# A nanobody against a bacterial DUF5619 protein

The target was a bacterial DUF5619 domain-containing protein, possibly a single domain of it. Its site comprised a strand, the loop that follows, and one face of a neighboring helix.

Target sequence: MKEIFVTVDGMALDFDTARDIARTLALKMNPHTDEMAWFNRRANQFSPSGIMCRFGDTPGWEQYGKTHGGQRKISVNSGEYVFIFT

Starting nanobody: QVQLVESGGGLVQTGGSLRLSCAASGRTSSIYATGWFRQAPGKEREFVSSIIPKLGIKFYANSVKGRFTISRDNAKNTVYLQMNSLKAEDTAVYYCAATFSKDSMGVLESEYDYWGQGTQVTVSS

Computed backbone of the complex, before any changes:
């Protein structure tokens, strides 16, 4: 899975804005991309809900993305917001 | 119809600083985003930083955040990369790039149409 790490400066960043940035990058790399998983560190929330919180040393949302066709992991602002796309 | 020329590279000791310049000429008013990429020997070219001056937004690779600062001087059509606290792993050829596309974040290499020739930065211990 390809990992892209970026820090955004010059704007107040919230989850919705980080998600829009990540989606824009993912669509440029794959026009048919789907969002498979995400993590919001500040809010301590993730998607999909109802999955195992951890799988060994790997968070459940990350493991889900890896096993369900995730091709790209976009980490925004040192992992405050993380998104996995196909 | 844009030409980009990088300058300011050189040899510097670990912990030192350099400022790279990217001077643009031609249709400079059409530039939407300008970015810096770098390529070390045997590695793929990687994103370093970008700026979208109209929006006041800057992007940084996690490896350089807090150490490098991108800025633009509108009067000189020049984008700068101030590199502080340099490390051996910062050794690379640094490339400046530009795009006219208003949907660009400037993070992806594929977003850029215009590239400079590169300037060498060497960080020694």

All structures and effects on binding were computed, not measured. Residues are numbered sequentially along each chain, not by an antibody scheme.

Initially, the binder's CDR2 and adjoining framework lay along target residues Phe5 to Asp9, while CDR3 covered the helix from Ile21 to Met29. Each variant was built from, and compared with, the incumbent, the best design so far.

## Leucine 108 to serine

This CDR3 swap came out behind in the prediction. Leu108 had rested against target Leu25, Lys28 and Met29, and the variant could not be placed reliably. A small polar side chain was probably poor cover for this largely nonpolar patch.

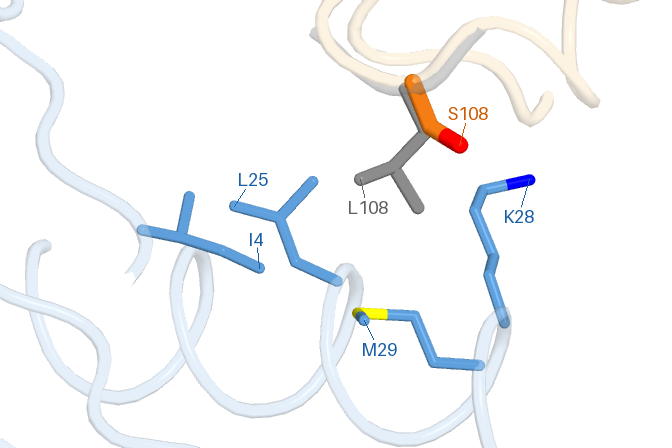
Leucine 108 to serine on the earlier pose, with the old side chain gray, the new one orange, and target Ile4, Leu25, Lys28 and Met29 blue. Here and below, any dashes link polar atoms that lie close in one sampled model; the description keeps to bonds found in a majority of the models.

## Valine 107 to tryptophan

The prediction put this variant far behind. Val107 had touched target Val6, but with tryptophan no dependable complex emerged. The indole may have been too large for the space between strand and helix.

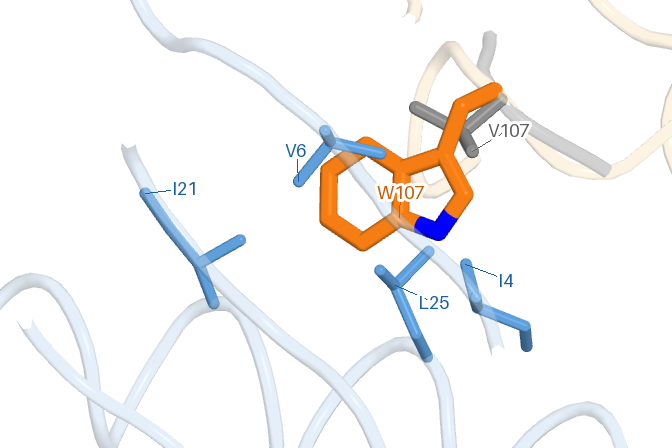
Valine 107 to tryptophan on the earlier pose, beside target Ile4, Val6, Ile21 and Leu25.

## Alanine 33 to valine

This CDR1 variant came out ahead in the prediction and became the incumbent. Neither side chain touched the target consistently, so the contacts did not explain the gain.

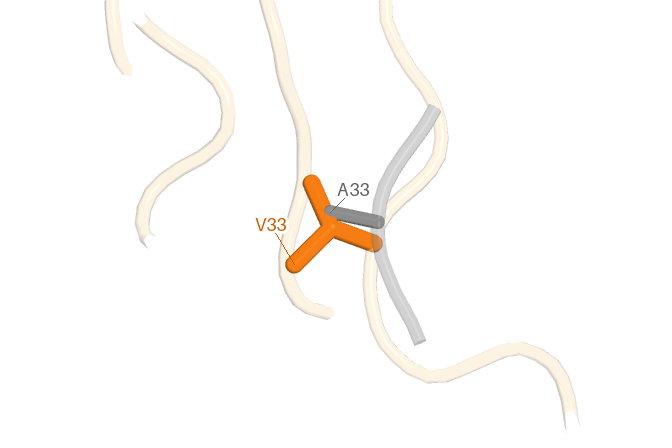
Alanine 33 to valine, with no target residue near enough to draw.

## Phenylalanine 59 to glutamine, methionine 105 to tyrosine, leucine 108 to tyrosine

Together these swaps fell far behind in the prediction, leaving the binder's position uncertain. Phe59 had contacted target Val6 and Val8, Met105 had covered target Ile21, Thr24 and Leu25, and Leu108 had sat farther along the helix. Disturbing so much nonpolar packing probably mattered, though no single swap could be blamed.

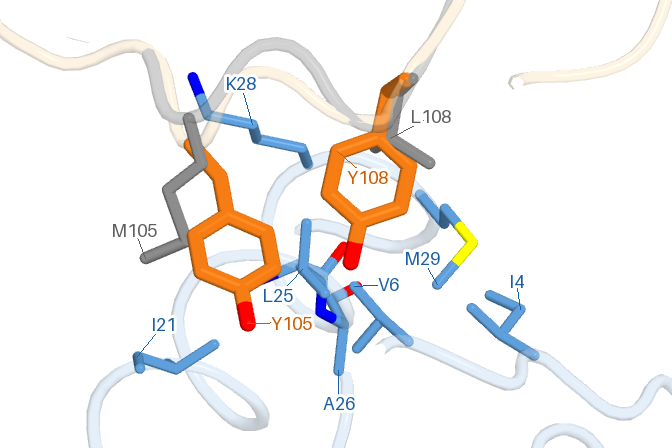
Leucine 108 and methionine 105, each to tyrosine, on the earlier pose near target Ile21, Leu25, Lys28 and Met29.

## Glutamate 111 to tryptophan

Tryptophan at this CDR3 position came out behind in the prediction. It lay against target Leu25 and Lys28 but gave up glutamate's salt bridge to that lysine. The binder also lost Asp103's salt bridge to Lys28, Asn62's hydrogen bond to target Thr7, and Leu108's contact with target Met29. The added packing apparently did not repay these losses.

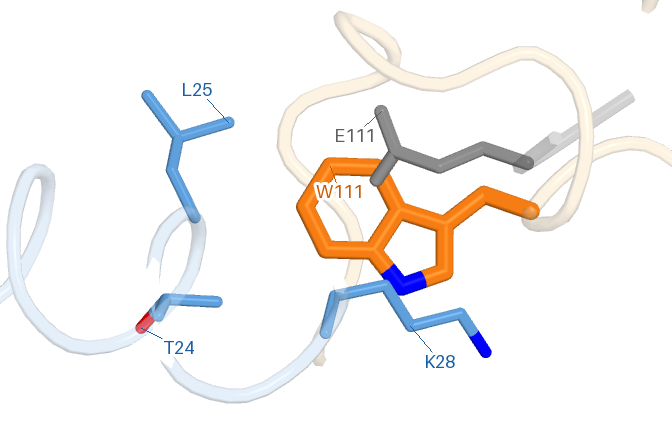
Glutamate 111 to tryptophan, beside target Thr24, Leu25 and Lys28.

## Phenylalanine 59 to tyrosine, aspartate 103 to tyrosine, leucine 108 to arginine

In the prediction this variant finished far behind, without a trustworthy pose. Asp103 had held target Lys28 through a salt bridge and a backbone hydrogen bond. Removing that acid while placing arginine near the lysine may have made the charges unfavorable, but the new hydroxyl at position 59 could also have contributed.

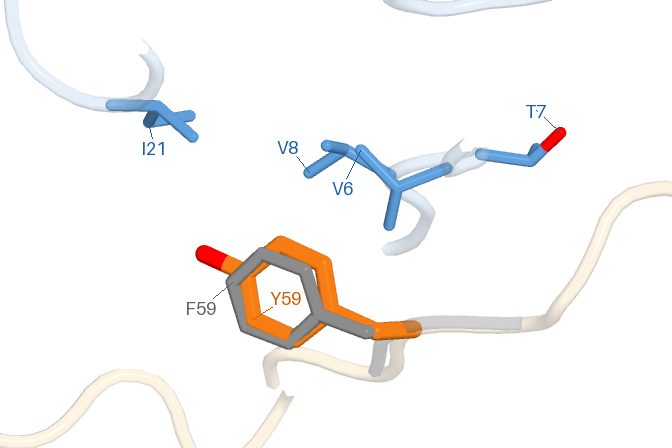
Phenylalanine 59 to tyrosine on the earlier pose, near target Val6, Thr7, Val8 and Ile21.

## Leucine 108 to tyrosine

Alone, this swap came out about level in the prediction and was not kept. Tyr108 preserved leucine's contacts, reached target Ile4 and hydrogen-bonded to the backbone of target Leu25. Elsewhere, binder Val107 replaced Phe59 against target Val6, and Asp103 lost its backbone hydrogen bond to target Lys28. Gains and losses seemed to cancel.

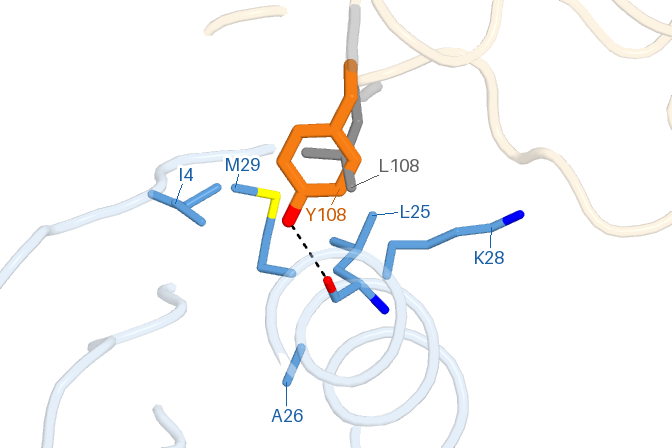
Leucine 108 to tyrosine, among target Ile4, Leu25, Lys28 and Met29.

## Glycine 56 to proline, isoleucine 57 to leucine, leucine 108 to lysine

This combination landed far behind in the prediction and gave no convincing complex. In CDR2, Gly56 had grazed target Asp9 and Gly10, while Ile57 had leaned on target Met11. Proline could have constrained the loop, leucine altered its fit, or lysine repelled target Lys28; the variant did not separate these possibilities.

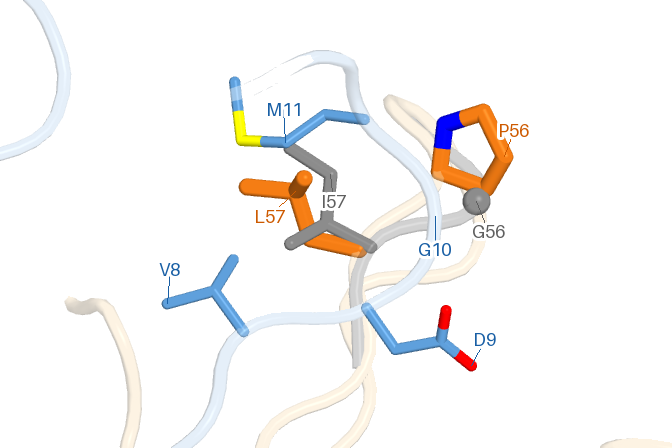
Isoleucine 57 to leucine and glycine 56 to proline on the earlier pose, along target Val8 to Met11.

## Isoleucine 57 to alanine

Alanine came out behind in the prediction. Where isoleucine had packed against target Met11, it only brushed that residue and target Asp9. A methyl group was probably too short to bury much of the target's loop.

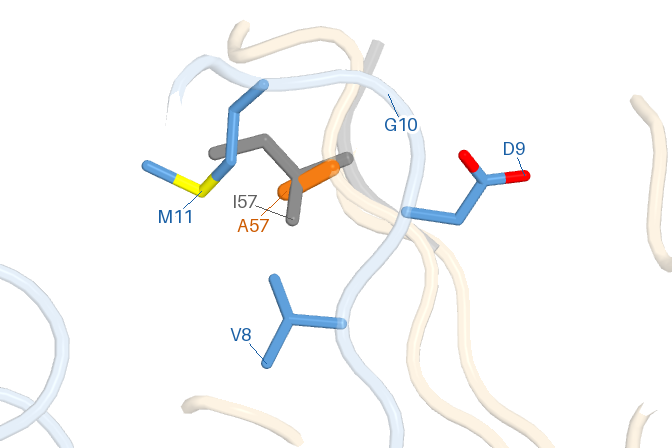
Isoleucine 57 to alanine, facing target Val8, Asp9, Gly10 and Met11.

## Leucine 108 to phenylalanine

The prediction left this variant roughly even with the incumbent, which stayed. Phe108 met the same target residues as leucine: Leu25, Lys28 and Met29. As with tyrosine, the patch seemed to accept a ring without rewarding it.

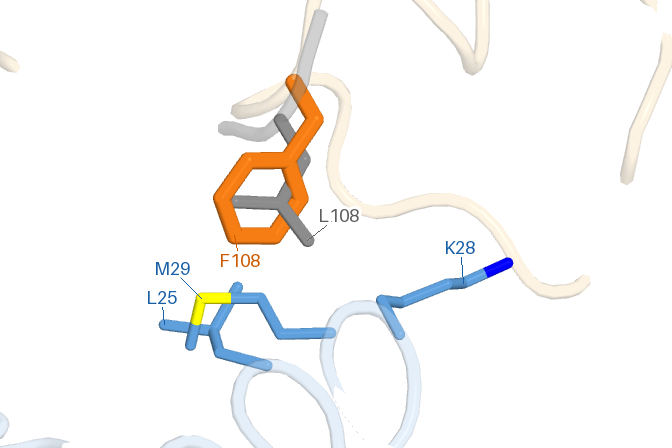
Leucine 108 to phenylalanine, beside target Leu25, Lys28 and Met29.

## Glycine 56 to aspartate, serine 104 to aspartate, leucine 108 to methionine

These swaps came out far ahead in the prediction, and all three were carried forward. Asp104 formed a salt bridge with target Lys28, which serine had scarcely reached. Asp56 turned glycine's glancing contact into packing and a backbone-to-backbone hydrogen bond with target Asp9, despite their like charges. Met108 retained only target Met29 from leucine's partners.

The pose also shifted. Binder Ile57 moved from target Met11 to Val8, Leu55 took over Met11, and framework Phe47 reached target Ile4. Binder Lys58 lost its backbone bond with Asp9, and Phe59 left Val8. The gain may have reflected this new alignment along the strand as well as the salt bridge, and could not be assigned to one swap.

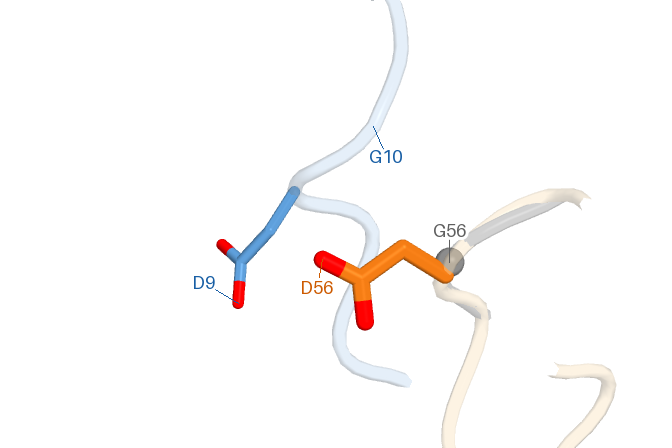
Glycine 56 to aspartate near target Asp9 and Gly10, with the old binder laid onto the new pose.

## Isoleucine 57 to valine

Valine fell far behind in the prediction. It still touched target Val8, and binder Lys58 gained a salt bridge with target Asp9, but Phe47 and Leu55 lost their respective contacts with target Ile4 and Met11. Isoleucine's extra carbon may have helped seat the wider interface.

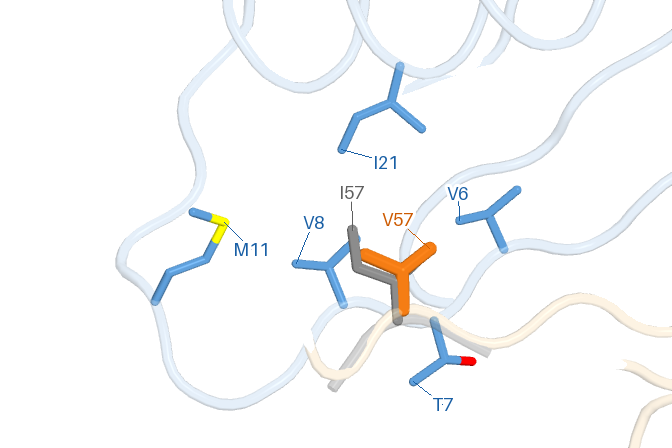
Isoleucine 57 to valine, near target Val6, Val8, Met11 and Ile21.

## Isoleucine 57 to leucine

The prediction placed this isomer far behind. Leucine only skimmed target Val8, and the same Phe47 and Leu55 contacts disappeared. Binder Glu111 gained a salt bridge to target Lys28, and Asp56 no longer held its charge close to target Asp9, yet neither change compensated. Branching, as well as size, appeared to matter.

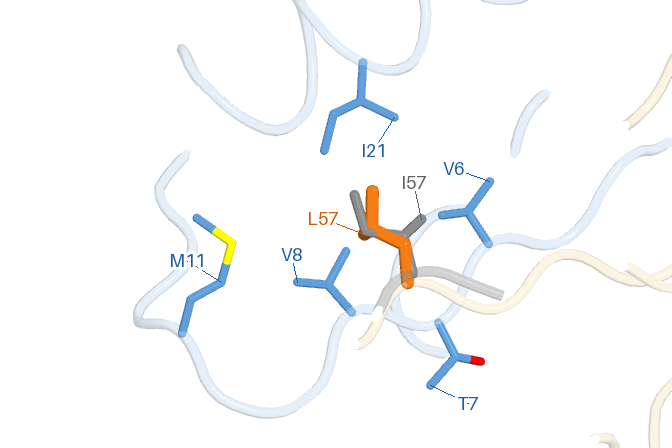
Isoleucine 57 to leucine, near target Val6, Val8, Met11 and Ile21.

## Isoleucine 57 to lysine

With lysine, the design came out far behind in the prediction and could not be positioned with confidence. A flexible, charged chain was presumably a poor substitute for isoleucine against nonpolar target Val8.

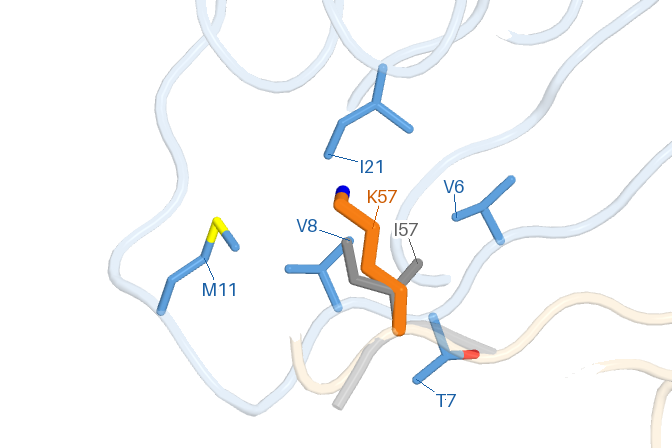
Isoleucine 57 to lysine on the earlier pose, near target Val6, Val8, Met11 and Ile21.

## Lysine 58 to serine

This CDR2 swap moved ahead in the prediction and was kept. Both residues made a backbone-to-backbone hydrogen bond with target Thr7, an interaction that needs no long side chain. Binder Met108 gained contact with target Lys28, but the local contacts offered no clear reason for the improvement.

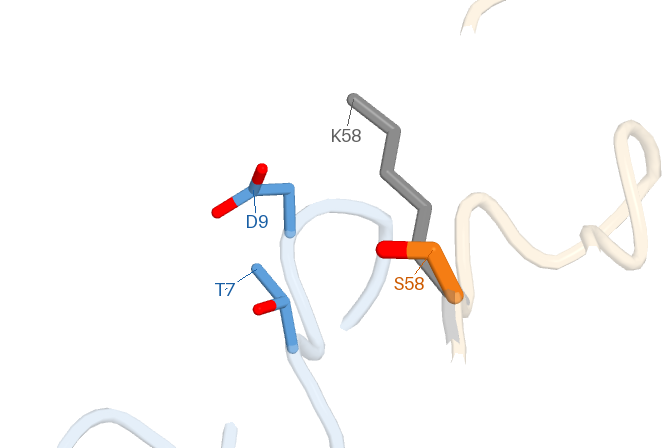
Lysine 58 to serine, beside target Thr7 and Asp9.

## Leucine 55 to alanine, phenylalanine 59 to tryptophan, aspartate 103 to tyrosine

This variant ended far behind in the prediction, with no reliable arrangement of the two chains. Leu55 had made only light contact with target Gly10 and Met11, as had Asp103 with target Lys28. Phe59 had nestled among target Ile4, Val6 and Leu25, so crowding by tryptophan was plausible, although that swap was never tested alone.

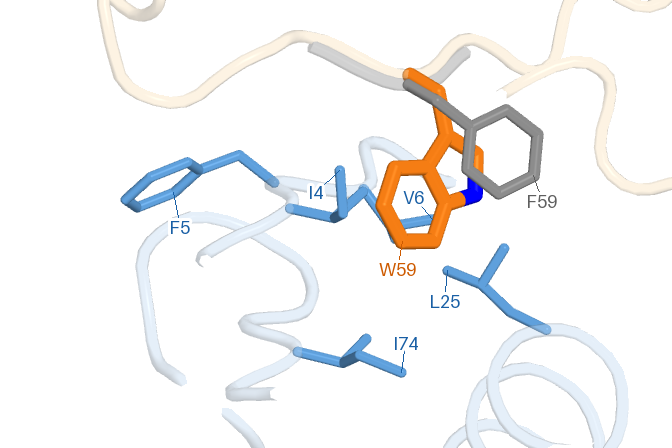
Phenylalanine 59 to tryptophan on the earlier pose, among target Ile4, Phe5, Val6, Leu25 and Ile74.

## The final design

The best design combined alanine 33 to valine, glycine 56 to aspartate, lysine 58 to serine, serine 104 to aspartate and leucine 108 to methionine. It came out far ahead of the starting nanobody in the prediction, with a confidently modelled interface.

Final sequence: QVQLVESGGGLVQTGGSLRLSCAASGRTSSIYVTGWFRQAPGKEREFVSSIIPKLDISFYANSVKGRFTISRDNAKNTVYLQMNSLKAEDTAVYYCAATFSKDDMGVMESEYDYWGQGTQVTVSS

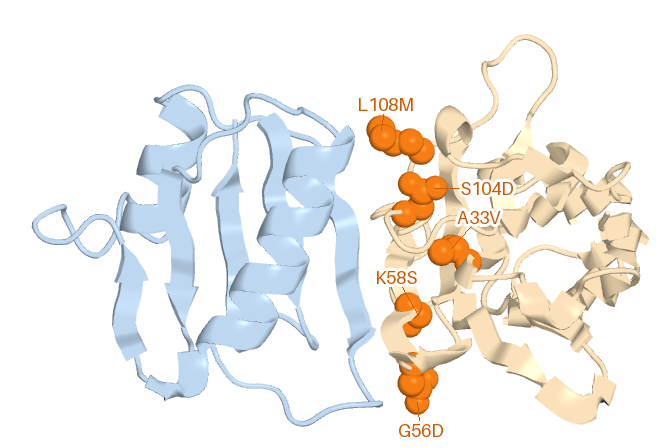
The final complex, with the target pale blue, the binder pale orange, and side chains that differ from the start as orange spheres.

## What this target wants from a binder

The predictions favored backbone pairing along the target's strand and loop, with binder Asp56, Ser58 and Tyr60 bonded to Asp9, Thr7 and Phe5, respectively. Serine did better than lysine at position 58. Nonpolar side chains flanked this pairing: Ile57 on target Val8, Phe47 on target Ile4, and Phe59 between strand and helix. At position 57, isoleucine outperformed every alternative tried.

On the helix, the favored design spread Met105, Val107 and Met108 over the target face from Ile21 to Met29, and paired Asp104 with target Lys28. Position 108 accepted several large, mostly nonpolar side chains. Away from the contacts, valine was preferred to alanine at position 33.

The predictions disfavored serine at binder position 108 and tryptophan at 107 or 111. Replacing Phe59 or putting a positive charge at 108 also looked best avoided, though that evidence came only from combined swaps.